# Redesigning a nanobody against tungsten formylmethanofuran dehydrogenase

The starting design is a 126-residue nanobody that uses all three CDR loops to meet a sequence from bacterial tungsten formylmethanofuran dehydrogenase. All structures and binding effects here come from computational prediction, not laboratory measurement.

Target: MAEPAKKLWRIEISEKLCKGCGICVDFCPTNALKMSGTIAAISDLDACTGCQLCDLRCPDFAIQVFPR

Starting nanobody: QVQLVESGGGLVQAGGSLRLSCAASGRTDIIHVIGWFRQAPGKEREIVGAIKWAYGGTYYADSVRGRVTISRDYAQNTVYLQMNSLKPEDTAVYYCAALLPGYGRRANYDEDYDYWGQGTQVTVSS

The two are predicted to dock like this:
């Protein structure tokens, strides 16, 4: 992955697997995620730093981080 | 490096139960996920389920949902696959595998896993 002037990330959230526990939202250090109804959703994708705490912490395997 | 050794396979009657073990050794502190896969003769290897190493969250394939449970013994660095209500179609070689952290790594995708055990045979007779 090349290092552009601004590193960009993509987040995938599975509606099928997400149970709405909110752990990923609570642990995101830059507030890139929010709860939207009963599942997690992207709030501010540009805030994502690629730390992957959301994937590490998700008990339902519902969220993964990708480089763009 | 991570080493994985499966045990607990064998012959069991349909409707029976079996518990497989996956003993992990080496640099187990770097494991993100342990996955259980199986491969029946003439078929592609497929996911059975997975567990988050540190936090214990689990995933199960639809074909086994409700019949299997994955757990971890933190003291022994061992992951278990408890299988109940076994059917002849569950006959396969069962593998455990370790997924290390990384971007775009999917727990249900065997090509993403870094370390593999040698496998243990499970045979379910009708």

Numbering runs sequentially along each chain, without an antibody scheme. The binder's Val33, Ala50, Lys52, Tyr59 and Ala107 gather around target Phe61. Binder His32, Lys52 and Tyr55 meet a target helix carrying Asp55, Leu56 and Arg57. In CDR3, Tyr103 lies against a target patch that includes Trp9 and Pro67, while Arg106 pairs with target Glu12.

Each step is made on, and compared with, the best design so far, called the reference.

## Step 1: Positions 50 and 102

Changing alanine 50 to lysine and glycine 102 to histidine is predicted to be helpful. Lys50 keeps the contact with target Phe61, and its longer hydrocarbon stem may cover the ring better. Position 102 loses a backbone hydrogen bond to target Gln52. Nearby, binder Arg106 reaches target Gln64 and binder Ala107 leaves Phe61. Neither substitution can take sole credit, and both enter the reference.

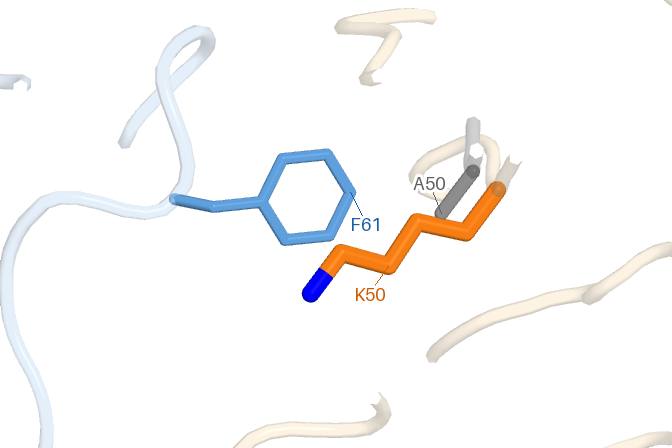
Alanine 50 to lysine beside target Phe61, with the old side chain gray, the new one orange and the target blue. Here and below, any dashes link polar atoms that lie close in one sampled model; the description keeps to bonds found in a majority of the models.

## Step 2: Positions 51 and 106

Isoleucine 51 to tyrosine with arginine 106 to lysine is predicted to be harmless, but brings no gain. Position 51 only grazes target Phe61 either way. Lys106 loses contact with target Phe66 but preserves the salt bridge to Glu12, suggesting that either positive side chain can serve. The reference stays.

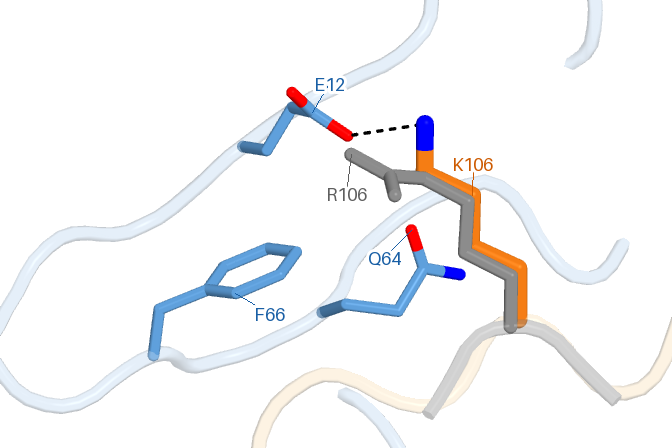
Arginine 106 to lysine with target Glu12, Gln64 and Phe66.

## Step 3: Positions 50, 102 and 114

For lysine 50 to alanine, histidine 102 to glycine and aspartate 114 to asparagine, the predicted effect is negative. Undoing step 1 restores the original contacts, including the backbone bond to target Gln52. The result supports keeping Lys50 and His102, although position 114, which has no lasting target contact, could matter indirectly.

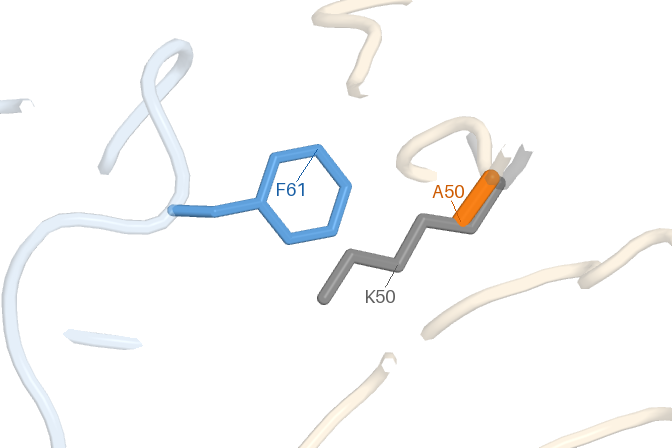
Lysine 50 to alanine next to target Phe61.

## Step 4: Positions 57 and 104

Glycine 57 to asparagine with glycine 104 to alanine is predicted to be very harmful. In the reference, Gly57 brushes target Pro59 and Phe61, and Gly104 shares a backbone hydrogen bond with target Val65. The variant cannot be placed reliably and is dropped. Replacing a flexible glycine may alter either loop, but the cause is unresolved.

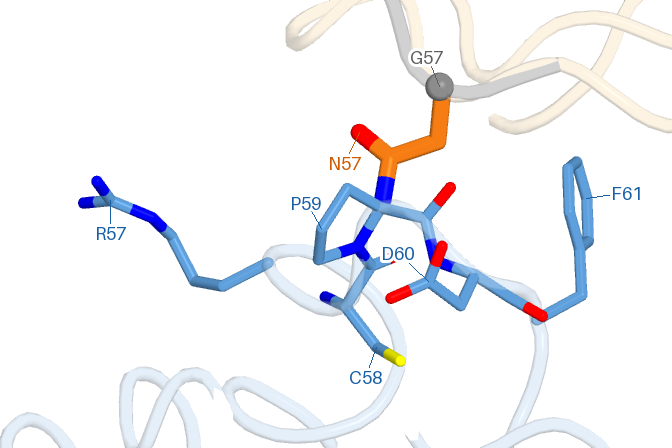
Glycine 57 to asparagine, overlaid on the earlier pose near target Pro59 and Phe61.

## Step 5: Positions 58, 103 and 105

Threonine 58 to leucine, tyrosine 103 to serine and arginine 105 to glutamine have a strongly negative predicted effect. No dependable arrangement emerges. Thr58 and Arg105 make only marginal contact in the reference, whereas Tyr103 touches target Trp9, Gln52, Val65 and Pro67 and hydrogen-bonds to the Gly50 backbone. Serine cannot span that patch, a plausible but unisolated cause. Nothing is kept.

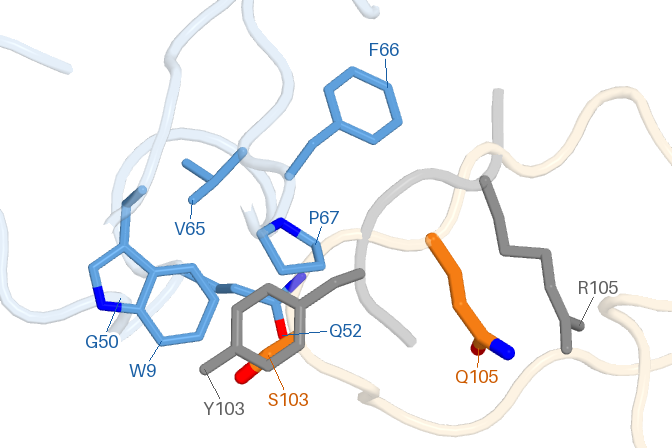
Tyrosine 103 to serine and arginine 105 to glutamine, with target Trp9, Gln52 and Pro67.

## Step 6: Positions 32 and 106

Changing histidine 32 to lysine and arginine 106 to glutamate is predicted to be harmful. Lys32 trades a hydrogen bond with target Asp55 for a salt bridge, and binder Tyr55 gains a hydrogen bond to target Arg57. However, position 106 loses its contacts with target Glu12 and Phe66. Replacing an attractive charge with a like charge probably outweighs the gains, and the reference stands.

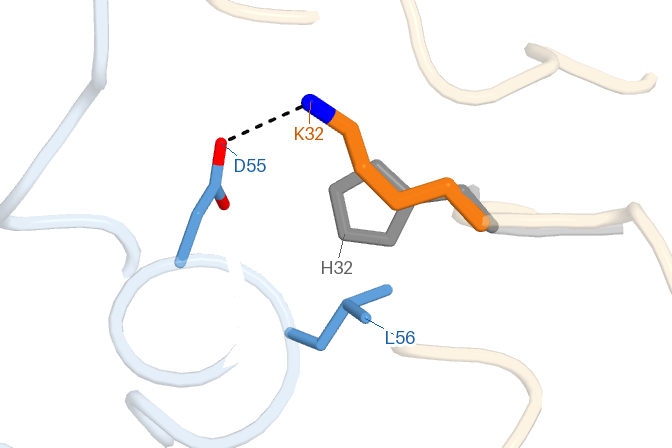
Histidine 32 to lysine beside target Asp55 and Leu56.

## Step 7: Positions 32, 102 and 103

With histidine 32 to isoleucine, histidine 102 to alanine and tyrosine 103 to lysine, the predicted effect is strongly negative. The variant's placement is uncertain, so only the old contacts offer clues. Isoleucine cannot reproduce the hydrogen bond to target Asp55, and lysine puts a charge where a ring covers target Trp9. Either could contribute, and the set is discarded.

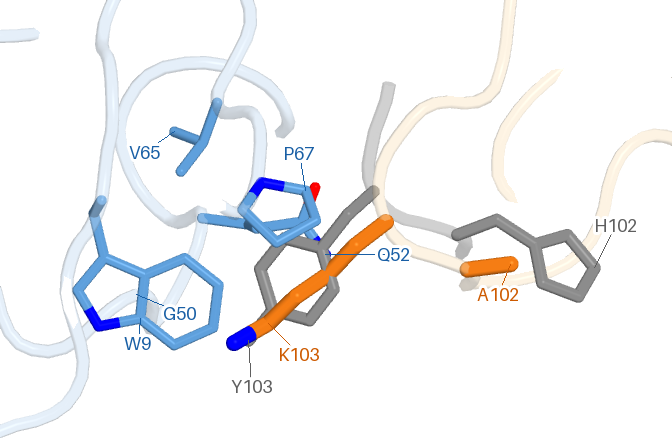
Tyrosine 103 to lysine and histidine 102 to alanine, overlaid on the earlier pose near target Trp9 and Gln52.

## Step 8: Positions 52 and 104

Lysine 52 to glycine plus glycine 104 to aspartate is predicted to be very harmful. In the reference, Lys52 forms a salt bridge with target Asp55, hydrogen-bonds to the backbones of Asp55 and Cys58, and leans on Phe61. Glycine removes that whole side chain, while Asp104 may bring charge into a largely nonpolar area. No trustworthy complex results, and the reference is unchanged.

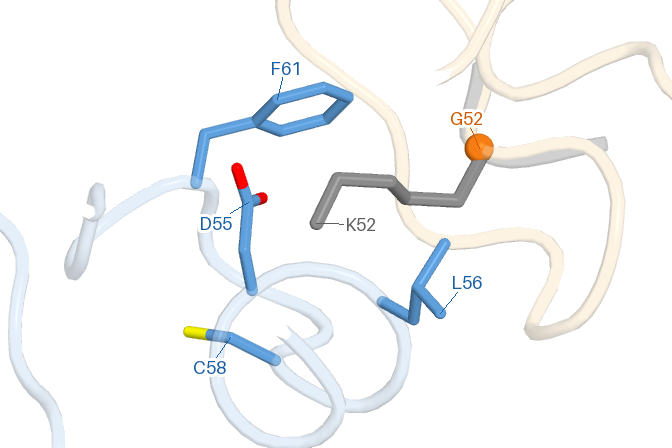
Lysine 52 to glycine, superimposed on the earlier pose with target Asp55, Cys58 and Phe61.

## Step 9: Positions 101 and 104

Proline 101 to leucine plus glycine 104 to tyrosine is predicted to be very helpful. Leu101 adds a hydrophobic contact with target Leu56. Position 104 gives up its backbone bond to target Val65, but the tyrosine rests against Trp9, Gln52, Phe66 and Pro67 and hydrogen-bonds to the Gly50 backbone. It takes over the Trp9 and Gly50 contacts from binder Tyr103.

Binder His102 and Tyr55 also gain hydrogen bonds, to target Gln52 and Arg57 respectively. A ring with a polar tip seems to suit this patch, offering reach that alanine and aspartate lack. Both substitutions are carried forward.

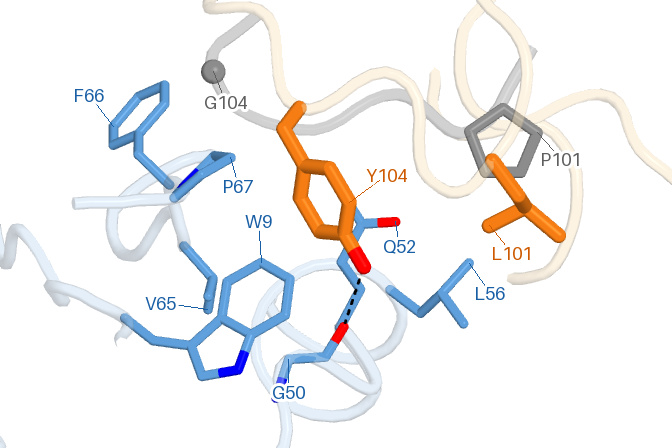
Glycine 104 to tyrosine and proline 101 to leucine, with target Trp9, Gln52, Leu56 and Phe66.

## Step 10: Positions 54 and 104

For alanine 54 to arginine and tyrosine 104 to threonine, the predicted effect is negative. Ala54 skims target Leu56, and arginine finds no stable partner. Thr104 retains only a faint contact with target Phe66, and binder His102 loses a hydrogen bond to target Gln52. Losing the ring is the likelier cause, and neither substitution is kept.

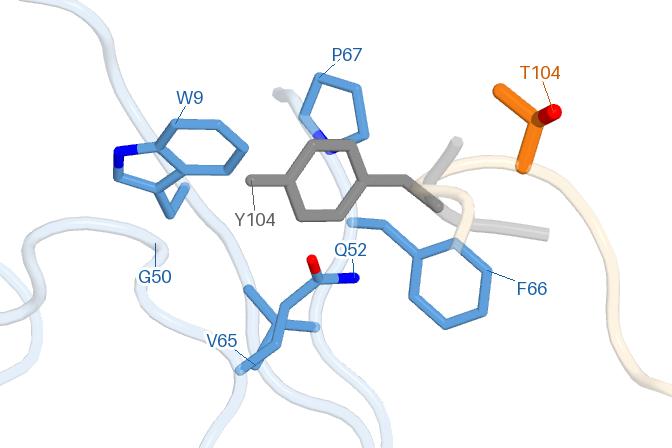
Tyrosine 104 to threonine among target Trp9, Gln52, Phe66 and Pro67.

## Step 11: Positions 58 and 105

Threonine 58 to leucine with arginine 105 to tyrosine is predicted to be harmful. Both gain contacts: Leu58 forms a backbone bond with target Pro59, and Tyr105 hydrogen-bonds to target Asp55 and lies against Gln64. However, the contact with target Trp9 and the bond to Gly50 pass from binder Tyr104 back to Tyr103, and binder His102 loses a bond to target Gln52. This CDR3 rearrangement may cost more than the additions supply. The reference stays.

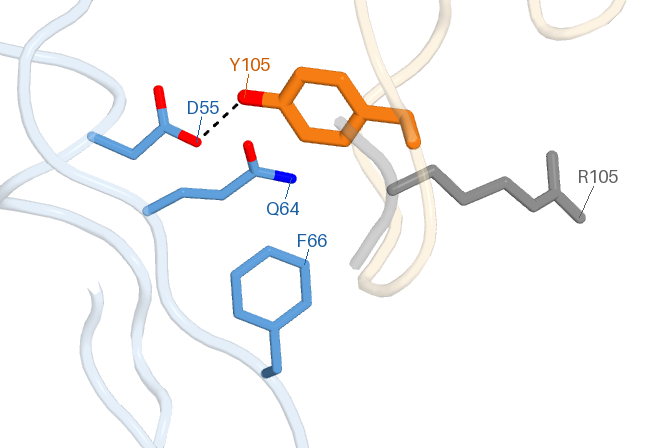
Arginine 105 to tyrosine with target Asp55, Gln64 and Phe66.

## Step 12: Positions 50 and 55

Lysine 50 to asparagine and tyrosine 55 to lysine have a strongly negative predicted effect. The reference sets Lys50 against target Phe61 and Tyr55 against target Leu56 and Arg57. Asparagine may be too polar for the ring, and lysine may be repelled by Arg57. Without a credible pose these remain guesses, and the pair is dropped.

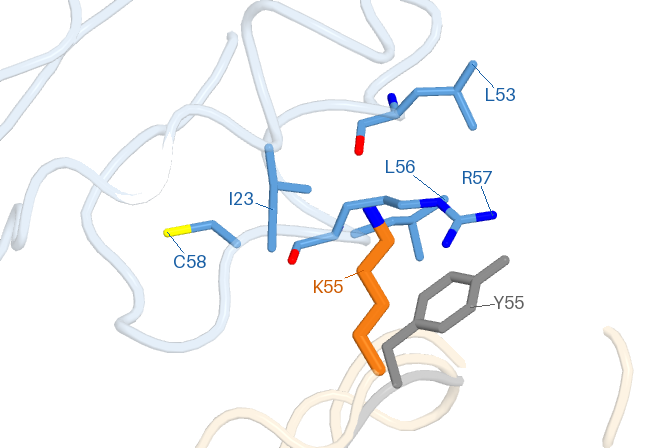
Tyrosine 55 to lysine, overlaid on the earlier pose near target Leu56 and Arg57.

## Step 13: Positions 33 and 59

Changing valine 33 to isoleucine and tyrosine 59 to leucine is predicted to be helpful. Both positions still touch target Phe61, and Leu59 also reaches target Leu17, which Tyr59 no longer does in the reference. These branched hydrophobic side chains may together fit more snugly around the ring. Both join the reference.

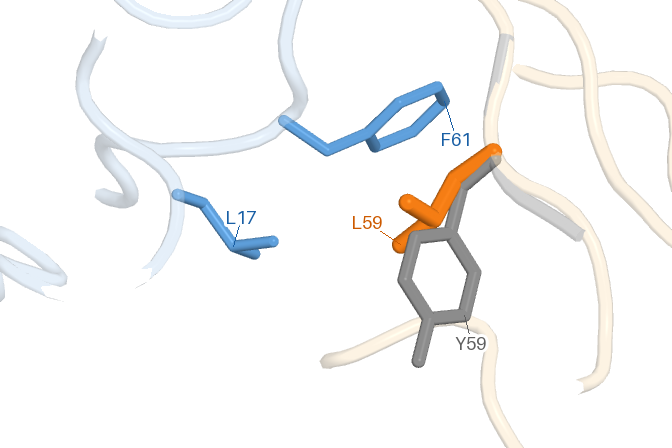
Tyrosine 59 to leucine beside target Leu17 and Phe61.

## Step 14: Positions 52 and 102

With lysine 52 to methionine and histidine 102 to methionine, the predicted effect is strongly negative. The binder has no well-defined placement. Methionine resembles lysine's stem but lacks the charged tip that engages target Asp55 and the nearby backbone. It is also a poor replacement for histidine's side-chain hydrogen bond to target Gln52. Either loss could matter, and the reference stands.

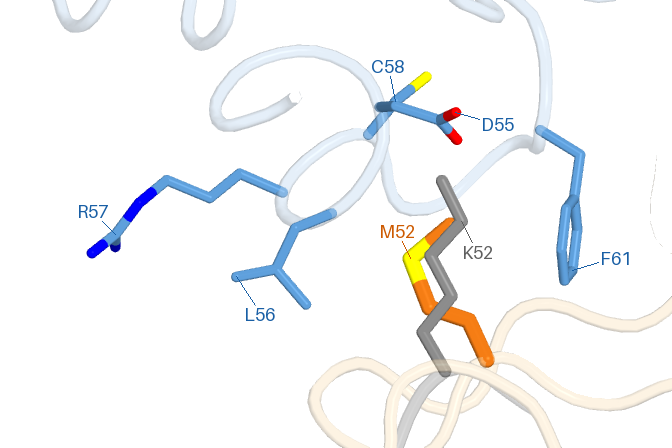
Lysine 52 to methionine with target Asp55, Cys58 and Phe61.

## Step 15: Positions 30, 103 and 106

Isoleucine 30 to serine, tyrosine 103 to histidine and arginine 106 to histidine have a positive predicted effect. Positions 30 and 103 make no persistent target contact before or after, so Tyr103 appears replaceable now that Tyr104 covers its old patch.

Arg106 pairs with target Glu12 but also sits near the positive target Arg10. His106 hydrogen-bonds to Glu12, keeps the Phe66 contact and adds a backbone bond to target Gln64. Relief of repulsion may help, although this substitution is not tested alone. All three are carried forward.

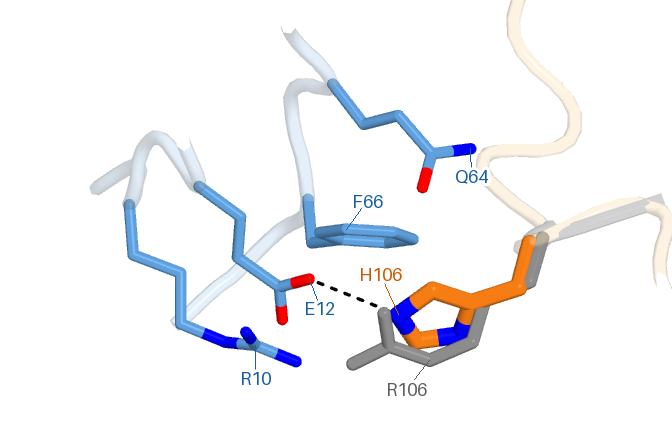
Arginine 106 to histidine among target Arg10, Glu12, Gln64 and Phe66.

## Step 16: Positions 52, 59 and 104

Lysine 52 to phenylalanine, leucine 59 to phenylalanine and tyrosine 104 to threonine are together predicted to be very harmful. No reliable complex appears. The set removes the charge facing target Asp55 and the ring covering target Trp9, and the phenylalanines may crowd target Phe61. Their shares cannot be separated, and none is kept.

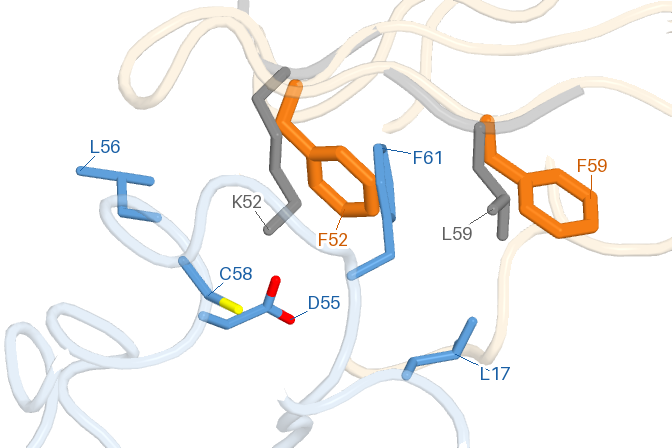
Lysine 52 to phenylalanine and leucine 59 to phenylalanine, overlaid on the earlier pose with target Leu17, Asp55 and Phe61.

## The resulting design

The best design comes from step 15. It is predicted to be far better than the start, with a confidently modelled interface.

Final nanobody: QVQLVESGGGLVQAGGSLRLSCAASGRTDSIHIIGWFRQAPGKEREIVGKIKWAYGGTLYADSVRGRVTISRDYAQNTVYLQMNSLKPEDTAVYYCAALLLHHYRHANYDEDYDYWGQGTQVTVSS

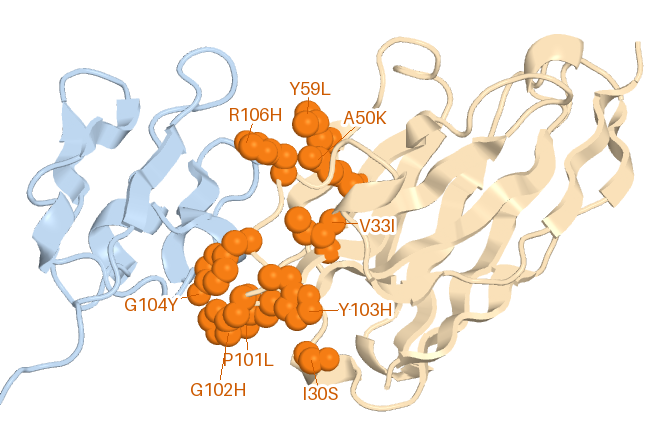
The final complex, with the target pale blue, the binder pale orange and side chains that differ from the start as orange spheres.

## What this target wants

Around target Phe61, the predictions favor aliphatic packing from binder Ile33, Leu59 and the stem of Lys50. At the target helix, they favor binder Lys52 and His32 as polar partners for Asp55, with binder Tyr55 and Leu101 covering Leu56. In CDR3, they favor tyrosine at 104 on the target's Trp9 patch, histidine at 102 bonding to target Gln52, and a hydrogen-bonding or positive residue at 106 facing target Glu12.

They argue against replacing binder Lys52, putting an acid at 106, or removing whichever tyrosine covers target Trp9. Extra contacts also look unprofitable when they displace Tyr104 from that patch. Because every step combines substitutions, these residue-level preferences remain inferences.